Mutating a minibinder against a DUF4145 domain-containing protein

Target, from Burkholderiaceae: MPEDVAKDYNEAREVSSVSARAACALLRVAVERLCGHLGAKGSDVNAQIGDLVKNGLPPLIQQALDSVRVVGNNAVHPGKMDPADVETVAESLFALVNLIVEDRITRPKMVAAVFAALPDRALQGIEKRDGPRGESA

Starting binder, 77 residues: NLSLETKLQLGEIILKLAIADARRPGFNFDEDDEDAPESIKEYKKLFKNIIKLFAKDGSPASKKFVKKFKRAIRAAQ

Here is the predicted structure of the unmutated complex.
């Protein structure tokens, strides 16, 4: 998880037992930072999500991010949502941030690292089998 | 591309968010007029798109999720 996203996430965890609404507000900020880490451009979350879709964001992840924008706004405004439902929204936003980070940041970094290592592994394998060119010869 | 497991995890998260929003004081899911708050219009679009995405998959798990999603939203009202 990117350091700035993690900071907001962890602050949300610390405050969630006292104020689910405050946790939701921090998690919305975490999502905005997360969109930036995914390469999004835009002055607001809606514009950021639109930019990410243009760059190949899976449609279901788009719908999840749209849910954050729509439902998260209602959760943070006083009197708009029952306190128990605000708690449910906060827990869902925690889960969403974790899942998006895993799917869009952690897993792609791991795949990229594997691909970056493939030529060296292939060359090392060839060298051991044949040695430094011509050992088998 | 998203694995079926990841799709279902996202679907469950979205469902919980949608239920919480549907239970808001003053929320009227059946309000279809042009004067509906923009958040309600976006919510209905989101709900429709979610159902469409899972229906397109066609797997037994996805079909079960669509039924669960529809029942939960209707019950929350």

The site was a mostly helical face of the target, running from Pro58, Leu60 and Leu99 past Ala64, Leu96 and Val71 to the more polar Asn74 and Asp85. The binder laid its first two helices across it. All structures and binding effects here are model predictions, not experimental findings. Each round tested one binder mutation against the baseline, the best design up to then.

Round 1. Computed for p.Arg24Met: essentially unaltered binding. In the loop after helix 1, Arg24 had lain against target Asn74, Lys80 and Met81, and methionine kept the first two. Binder Tyr43 replaced Asp21 in hydrogen bonding to target Asn74, so the changes may have balanced out. The baseline stayed.

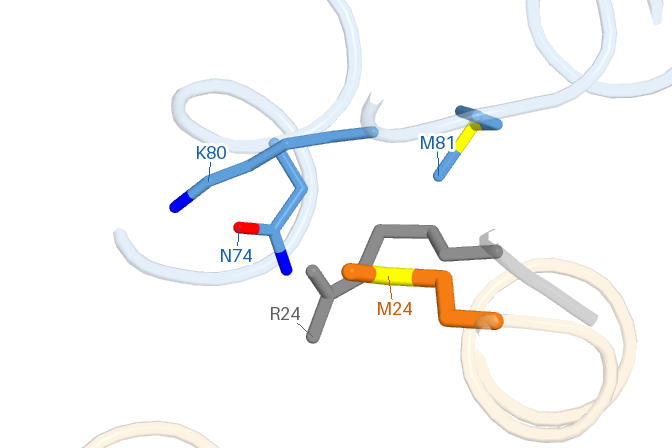
Binder p.Arg24Met beside target Asn74, Lys80 and Met81, with the old side chain gray, the new one orange and target residues blue. Throughout, dashed lines are the polar contacts of just the one model drawn; the discussion ignores those that don't recur across predictions.

Round 2. The predicted effect of p.Ile14Phe on affinity was strongly beneficial. From helix 1, isoleucine had touched only target Ala64, whereas phenylalanine also reached Gln63 and Leu96. The ring probably filled space left open over the small alanine. Elsewhere, hydrogen bonds formed to target Gln63 and one to Asn74 was lost. This became the baseline.

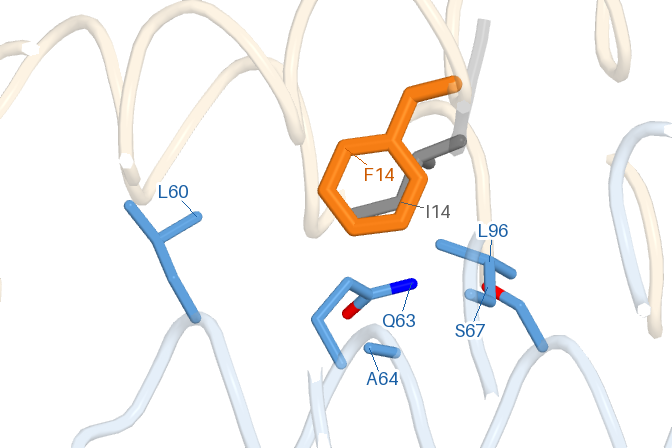
Binder p.Ile14Phe among target Leu60, Gln63, Ala64, Ser67 and Leu96.

Round 3. In this binder, p.Gln9Asn was modelled as a neutral change. Gln9 in helix 1 had rested on target Leu99, which the shorter asparagine only grazed. That contact apparently mattered little, and glutamine stayed.

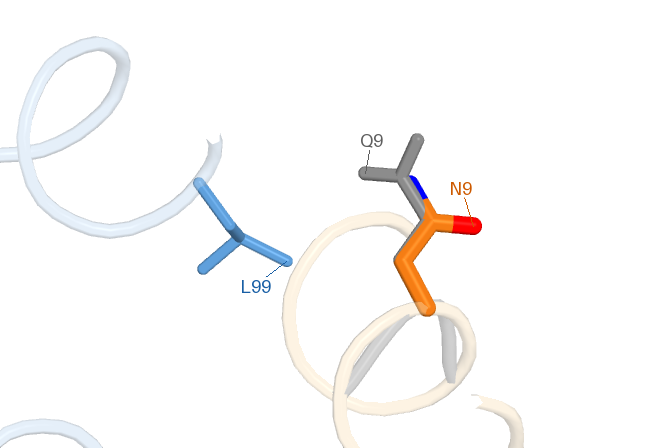
Binder p.Gln9Asn next to target Leu99.

Round 4. Following p.Tyr43Ile, predicted binding was enhanced. Tyr43 in helix 2 had sat against target Val70, Val71 and Asn74, while isoleucine just brushed Val70 and Asn74. The binder's hydrogen bonds to target Gln63 also disappeared. These losses do not explain the gain, though a smaller residue may have let the helices settle more comfortably. The mutation joined the baseline.

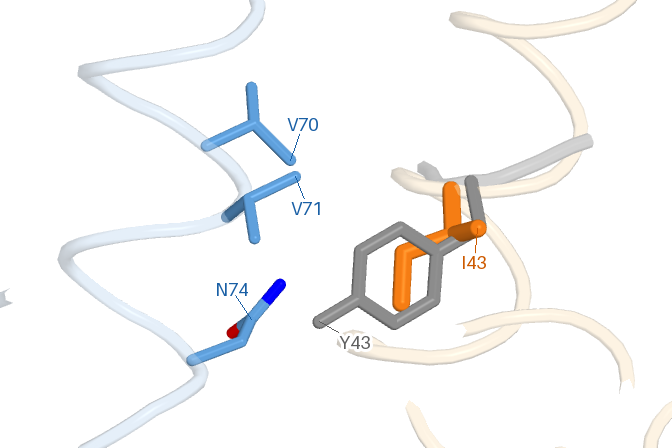
Binder p.Tyr43Ile near target Val70, Val71 and Asn74.

Round 5. Introduced into the baseline, p.Asn49Phe produced a computed loss in binding. The ring pressed on target Gln63, which this helix 2 asparagine had hardly reached. However, binder Phe14 lost target Leu96, and binder Leu17 traded Val71 for Leu93. The added bulk may have disturbed better packing along helix 1, and it was dropped.

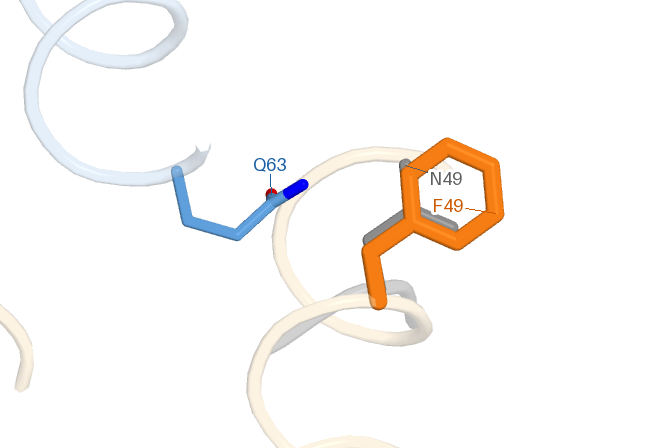
Binder p.Asn49Phe beside target Gln63.

Round 6. Benchmarked against the baseline, p.Ala20Arg ranked far lower for predicted binding. Ala20 in helix 1 had fitted against target Asp85 and Thr88. Arginine kept both, reached Val89 and formed a salt bridge with Asp85. That looked attractive, but crowding and the cost of stripping water from a charge probably outweighed it. Alanine stayed.

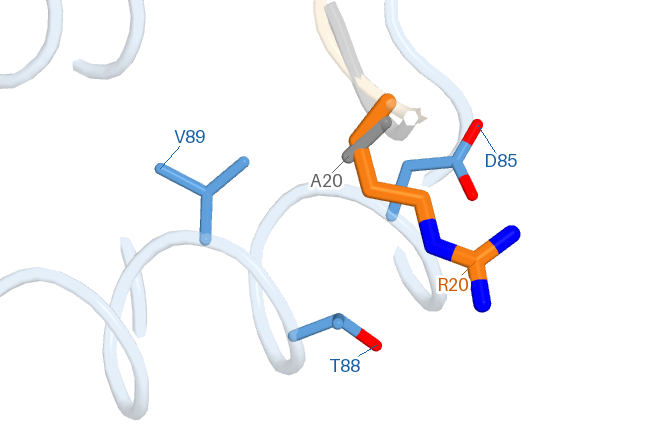
Binder p.Ala20Arg against target Asp85, Thr88 and Val89.

Round 7. Computed for p.Leu17Gln: much weaker binding. Leu17 in helix 1 had nestled among target Val71, Val89 and Ser92. The variant could not be placed reliably on the target, so its contacts were unknown. A polar amide was presumably a poor match for this largely greasy patch, and leucine was retained.

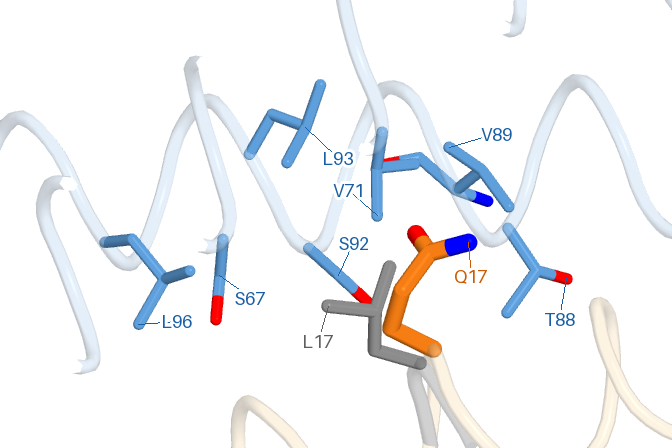
Binder p.Leu17Gln, with the variant overlaid on the earlier pose, among target Ser67, Val71, Thr88, Val89, Ser92, Leu93 and Leu96.

Round 8. The expected effect of p.Phe14Leu on affinity was detrimental. Leucine held on to target Ala64 but gave up Gln63 and Leu96, and several other contacts shifted. Hydrophobicity alone seemed insufficient without the ring's reach, so the baseline stood.

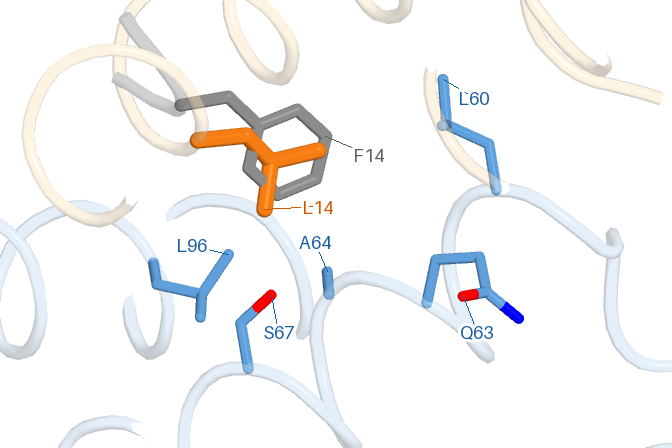
Binder p.Phe14Leu among target Leu60, Gln63, Ala64, Ser67 and Leu96.

Round 9. Introduced into this binder, p.Lys16Arg was predicted to be neutral. Both side chains merely skimmed target Thr88 and Ser92 from helix 1, which likely left little for the swap to affect. It was not kept.

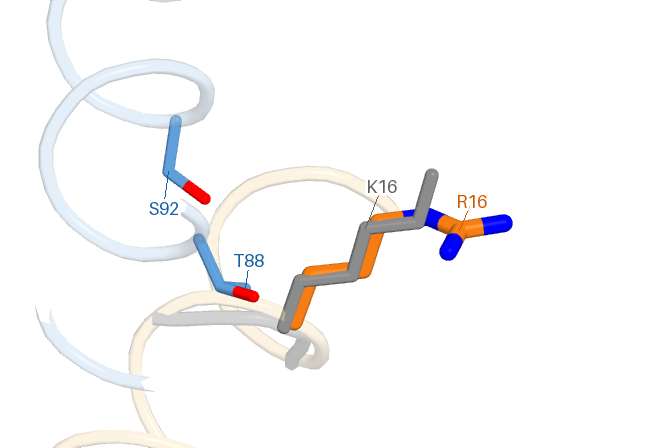
Binder p.Lys16Arg near target Thr88 and Ser92.

Round 10. Following p.Lys7Arg, modelled binding was about the same. Either residue leaned on target Leu60 from early in helix 1, plausibly using the hydrocarbon stem that both possess. The baseline kept lysine.

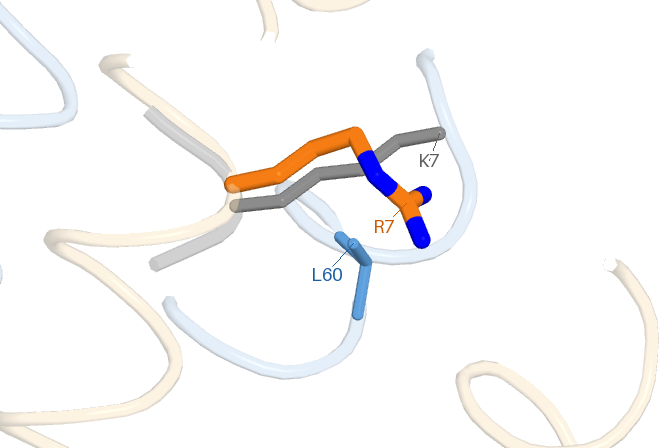
Binder p.Lys7Arg against target Leu60.

Round 11. Placed in the baseline, p.Ala20Lys produced a large predicted loss in binding. Like arginine, lysine added target Val89 and a salt bridge with Asp85 to alanine's contacts. Binder Leu17 also slipped from target Val71 to Leu93. The two results suggested that a long, positive side chain fitted badly here, although they did not separate size from charge. Alanine remained.

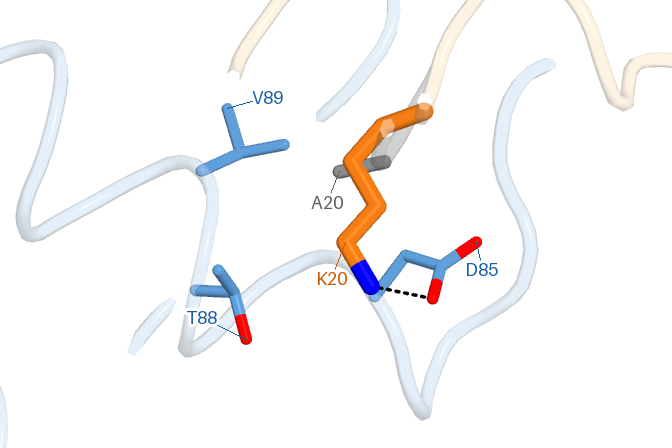
Binder p.Ala20Lys against target Asp85, Thr88 and Val89.

Round 12. Compared with the baseline, p.Leu2Gly ranked about equally for computed binding. Leu2, in the N-terminal loop, had covered target Pro58, Leu60 and Ile61, while glycine made no lasting contact. Hydrophobic packing from a potentially mobile chain end may have been worth little. The baseline was unchanged.

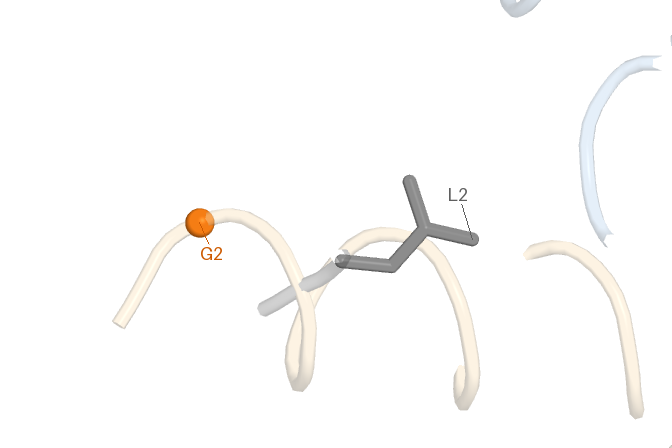
Binder p.Leu2Gly, with the old binder overlaid on the new pose and no target residue near enough to draw.

Round 13. Computed for p.Leu53Ala: tighter binding. Leu53 in helix 2 had contacted target Pro59, Leu60 and Gln63, and alanine kept the first two. Further along the helix, binder Glu42 gained a hydrogen bond to target Asn74 and binder Leu46 reached Val70. Trimming the side chain may have let helix 2 seat better. This became the baseline.

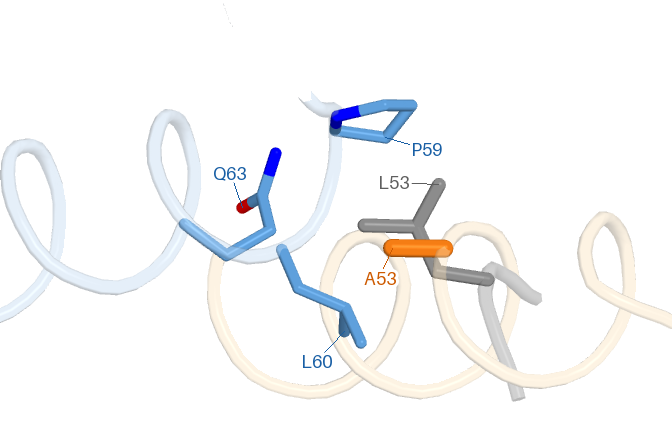
Binder p.Leu53Ala beside target Pro59, Leu60 and Gln63.

Round 14. For p.Ser39Asp, no real effect on affinity was expected. Serine and aspartate both touched target Asn74 from helix 2, and the new charge found no salt bridge. Serine stayed.

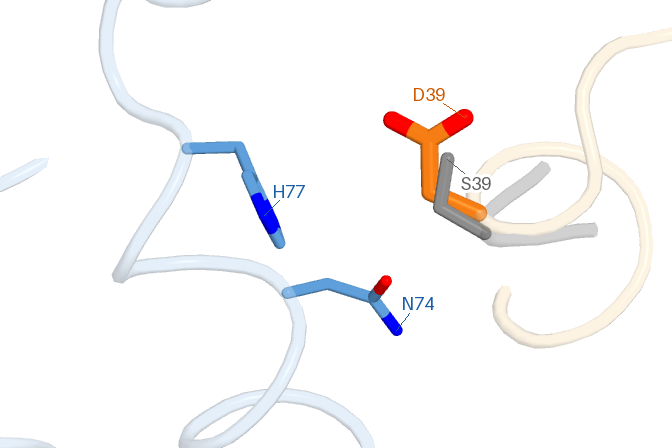
Binder p.Ser39Asp near target Asn74 and His77.

Round 15. In this binder, p.Phe14Val was a major setback for predicted binding. Of phenylalanine's target partners, valine kept only Ala64, losing Gln63 and Leu96. New hydrogen bonds from binder Asp21 and Arg24 to target Asn74 did not compensate. Like isoleucine and leucine, valine probably underfilled the space, and it was discarded.

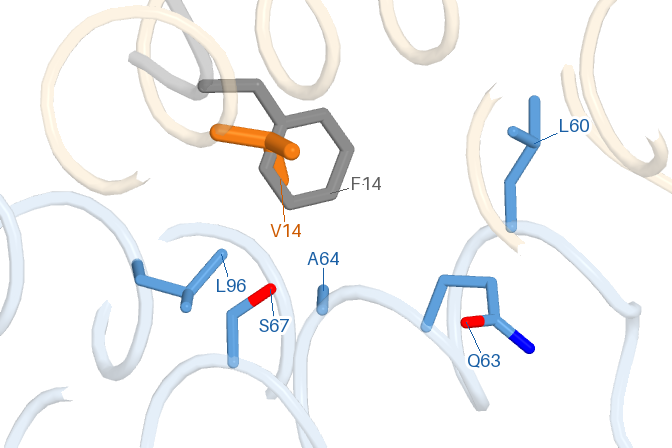
Binder p.Phe14Val among target Leu60, Gln63, Ala64, Ser67 and Leu96.

Round 16. Following p.Lys16Leu, computed binding was practically unaltered. Leucine came only as close to target Thr88 and Ser92 as lysine had, so its hydrophobicity probably went unused. A hydrogen bond appeared between binder Thr6 and target Arg107 without evident benefit. The baseline stood.

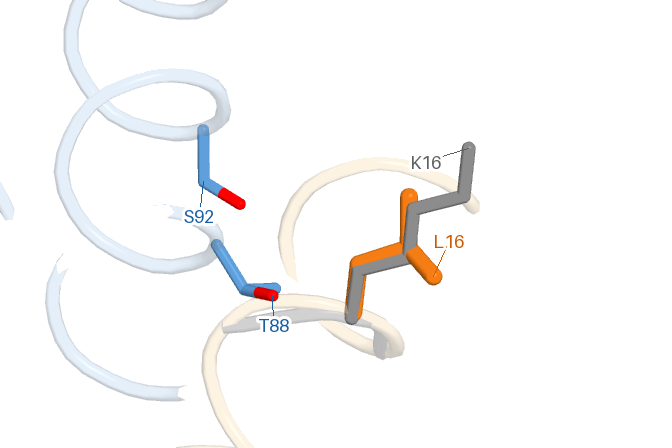
Binder p.Lys16Leu near target Thr88 and Ser92.

Round 17. Introduced into the baseline, p.Phe14Tyr produced no net change in predicted binding. Tyrosine preserved the packing on target Gln63, Ala64 and Leu96 and added hydrogen bonds to the backbone of Leu60 and Ala64. These may only have repaid the cost of burying a hydroxyl. Phenylalanine stayed.

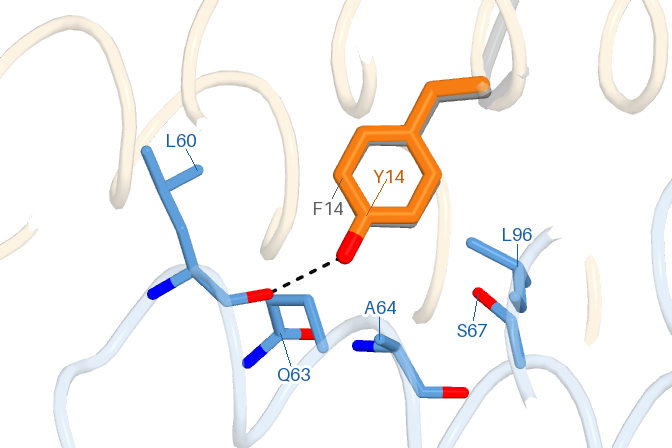
Binder p.Phe14Tyr among target Leu60, Gln63, Ala64, Ser67 and Leu96.

The best design carried p.Ile14Phe, p.Tyr43Ile and p.Leu53Ala. It had a confidently modelled interface and was predicted to bind far better than the starting binder.

Final binder: NLSLETKLQLGEIFLKLAIADARRPGFNFDEDDEDAPESIKEIKKLFKNIIKAFAKDGSPASKKFVKKFKRAIRAAQ

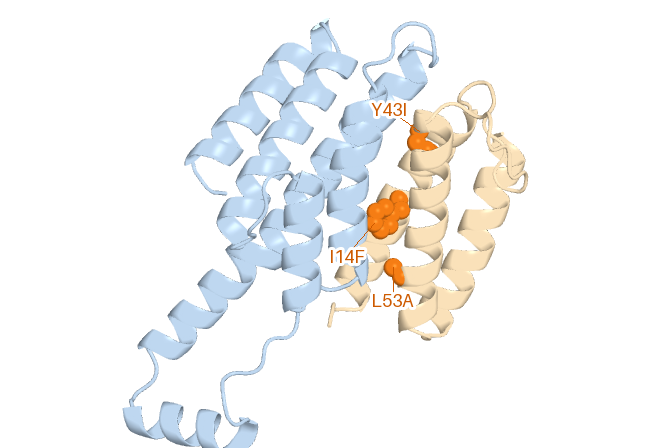
The final complex, with the target pale blue, the binder pale orange and side chains that differ from the start as orange spheres.

For this target, the predictions favored an interface carried by binder helix 1. Position 14 needed an aromatic ring, phenylalanine or tyrosine, spanning target Gln63, Ala64 and Leu96. Position 17 did far better with leucine than glutamine against target Val71 and Val89, and position 20 suited a small alanine against Asp85 and Thr88. Binder Leu10 and Ile13 extended the hydrophobic stripe and binder Arg23 paired with target Asp85, but these were never varied.

On helix 2, the models preferred less bulk: isoleucine at 43, alanine at 53 and asparagine over phenylalanine at 49. Binder positions 2, 7, 9, 16, 24 and 39 tolerated the substitutions tried. The predictions argued against aliphatic residues at 14, a polar residue at 17 and long, positive ones at 20, even when they offered a salt bridge.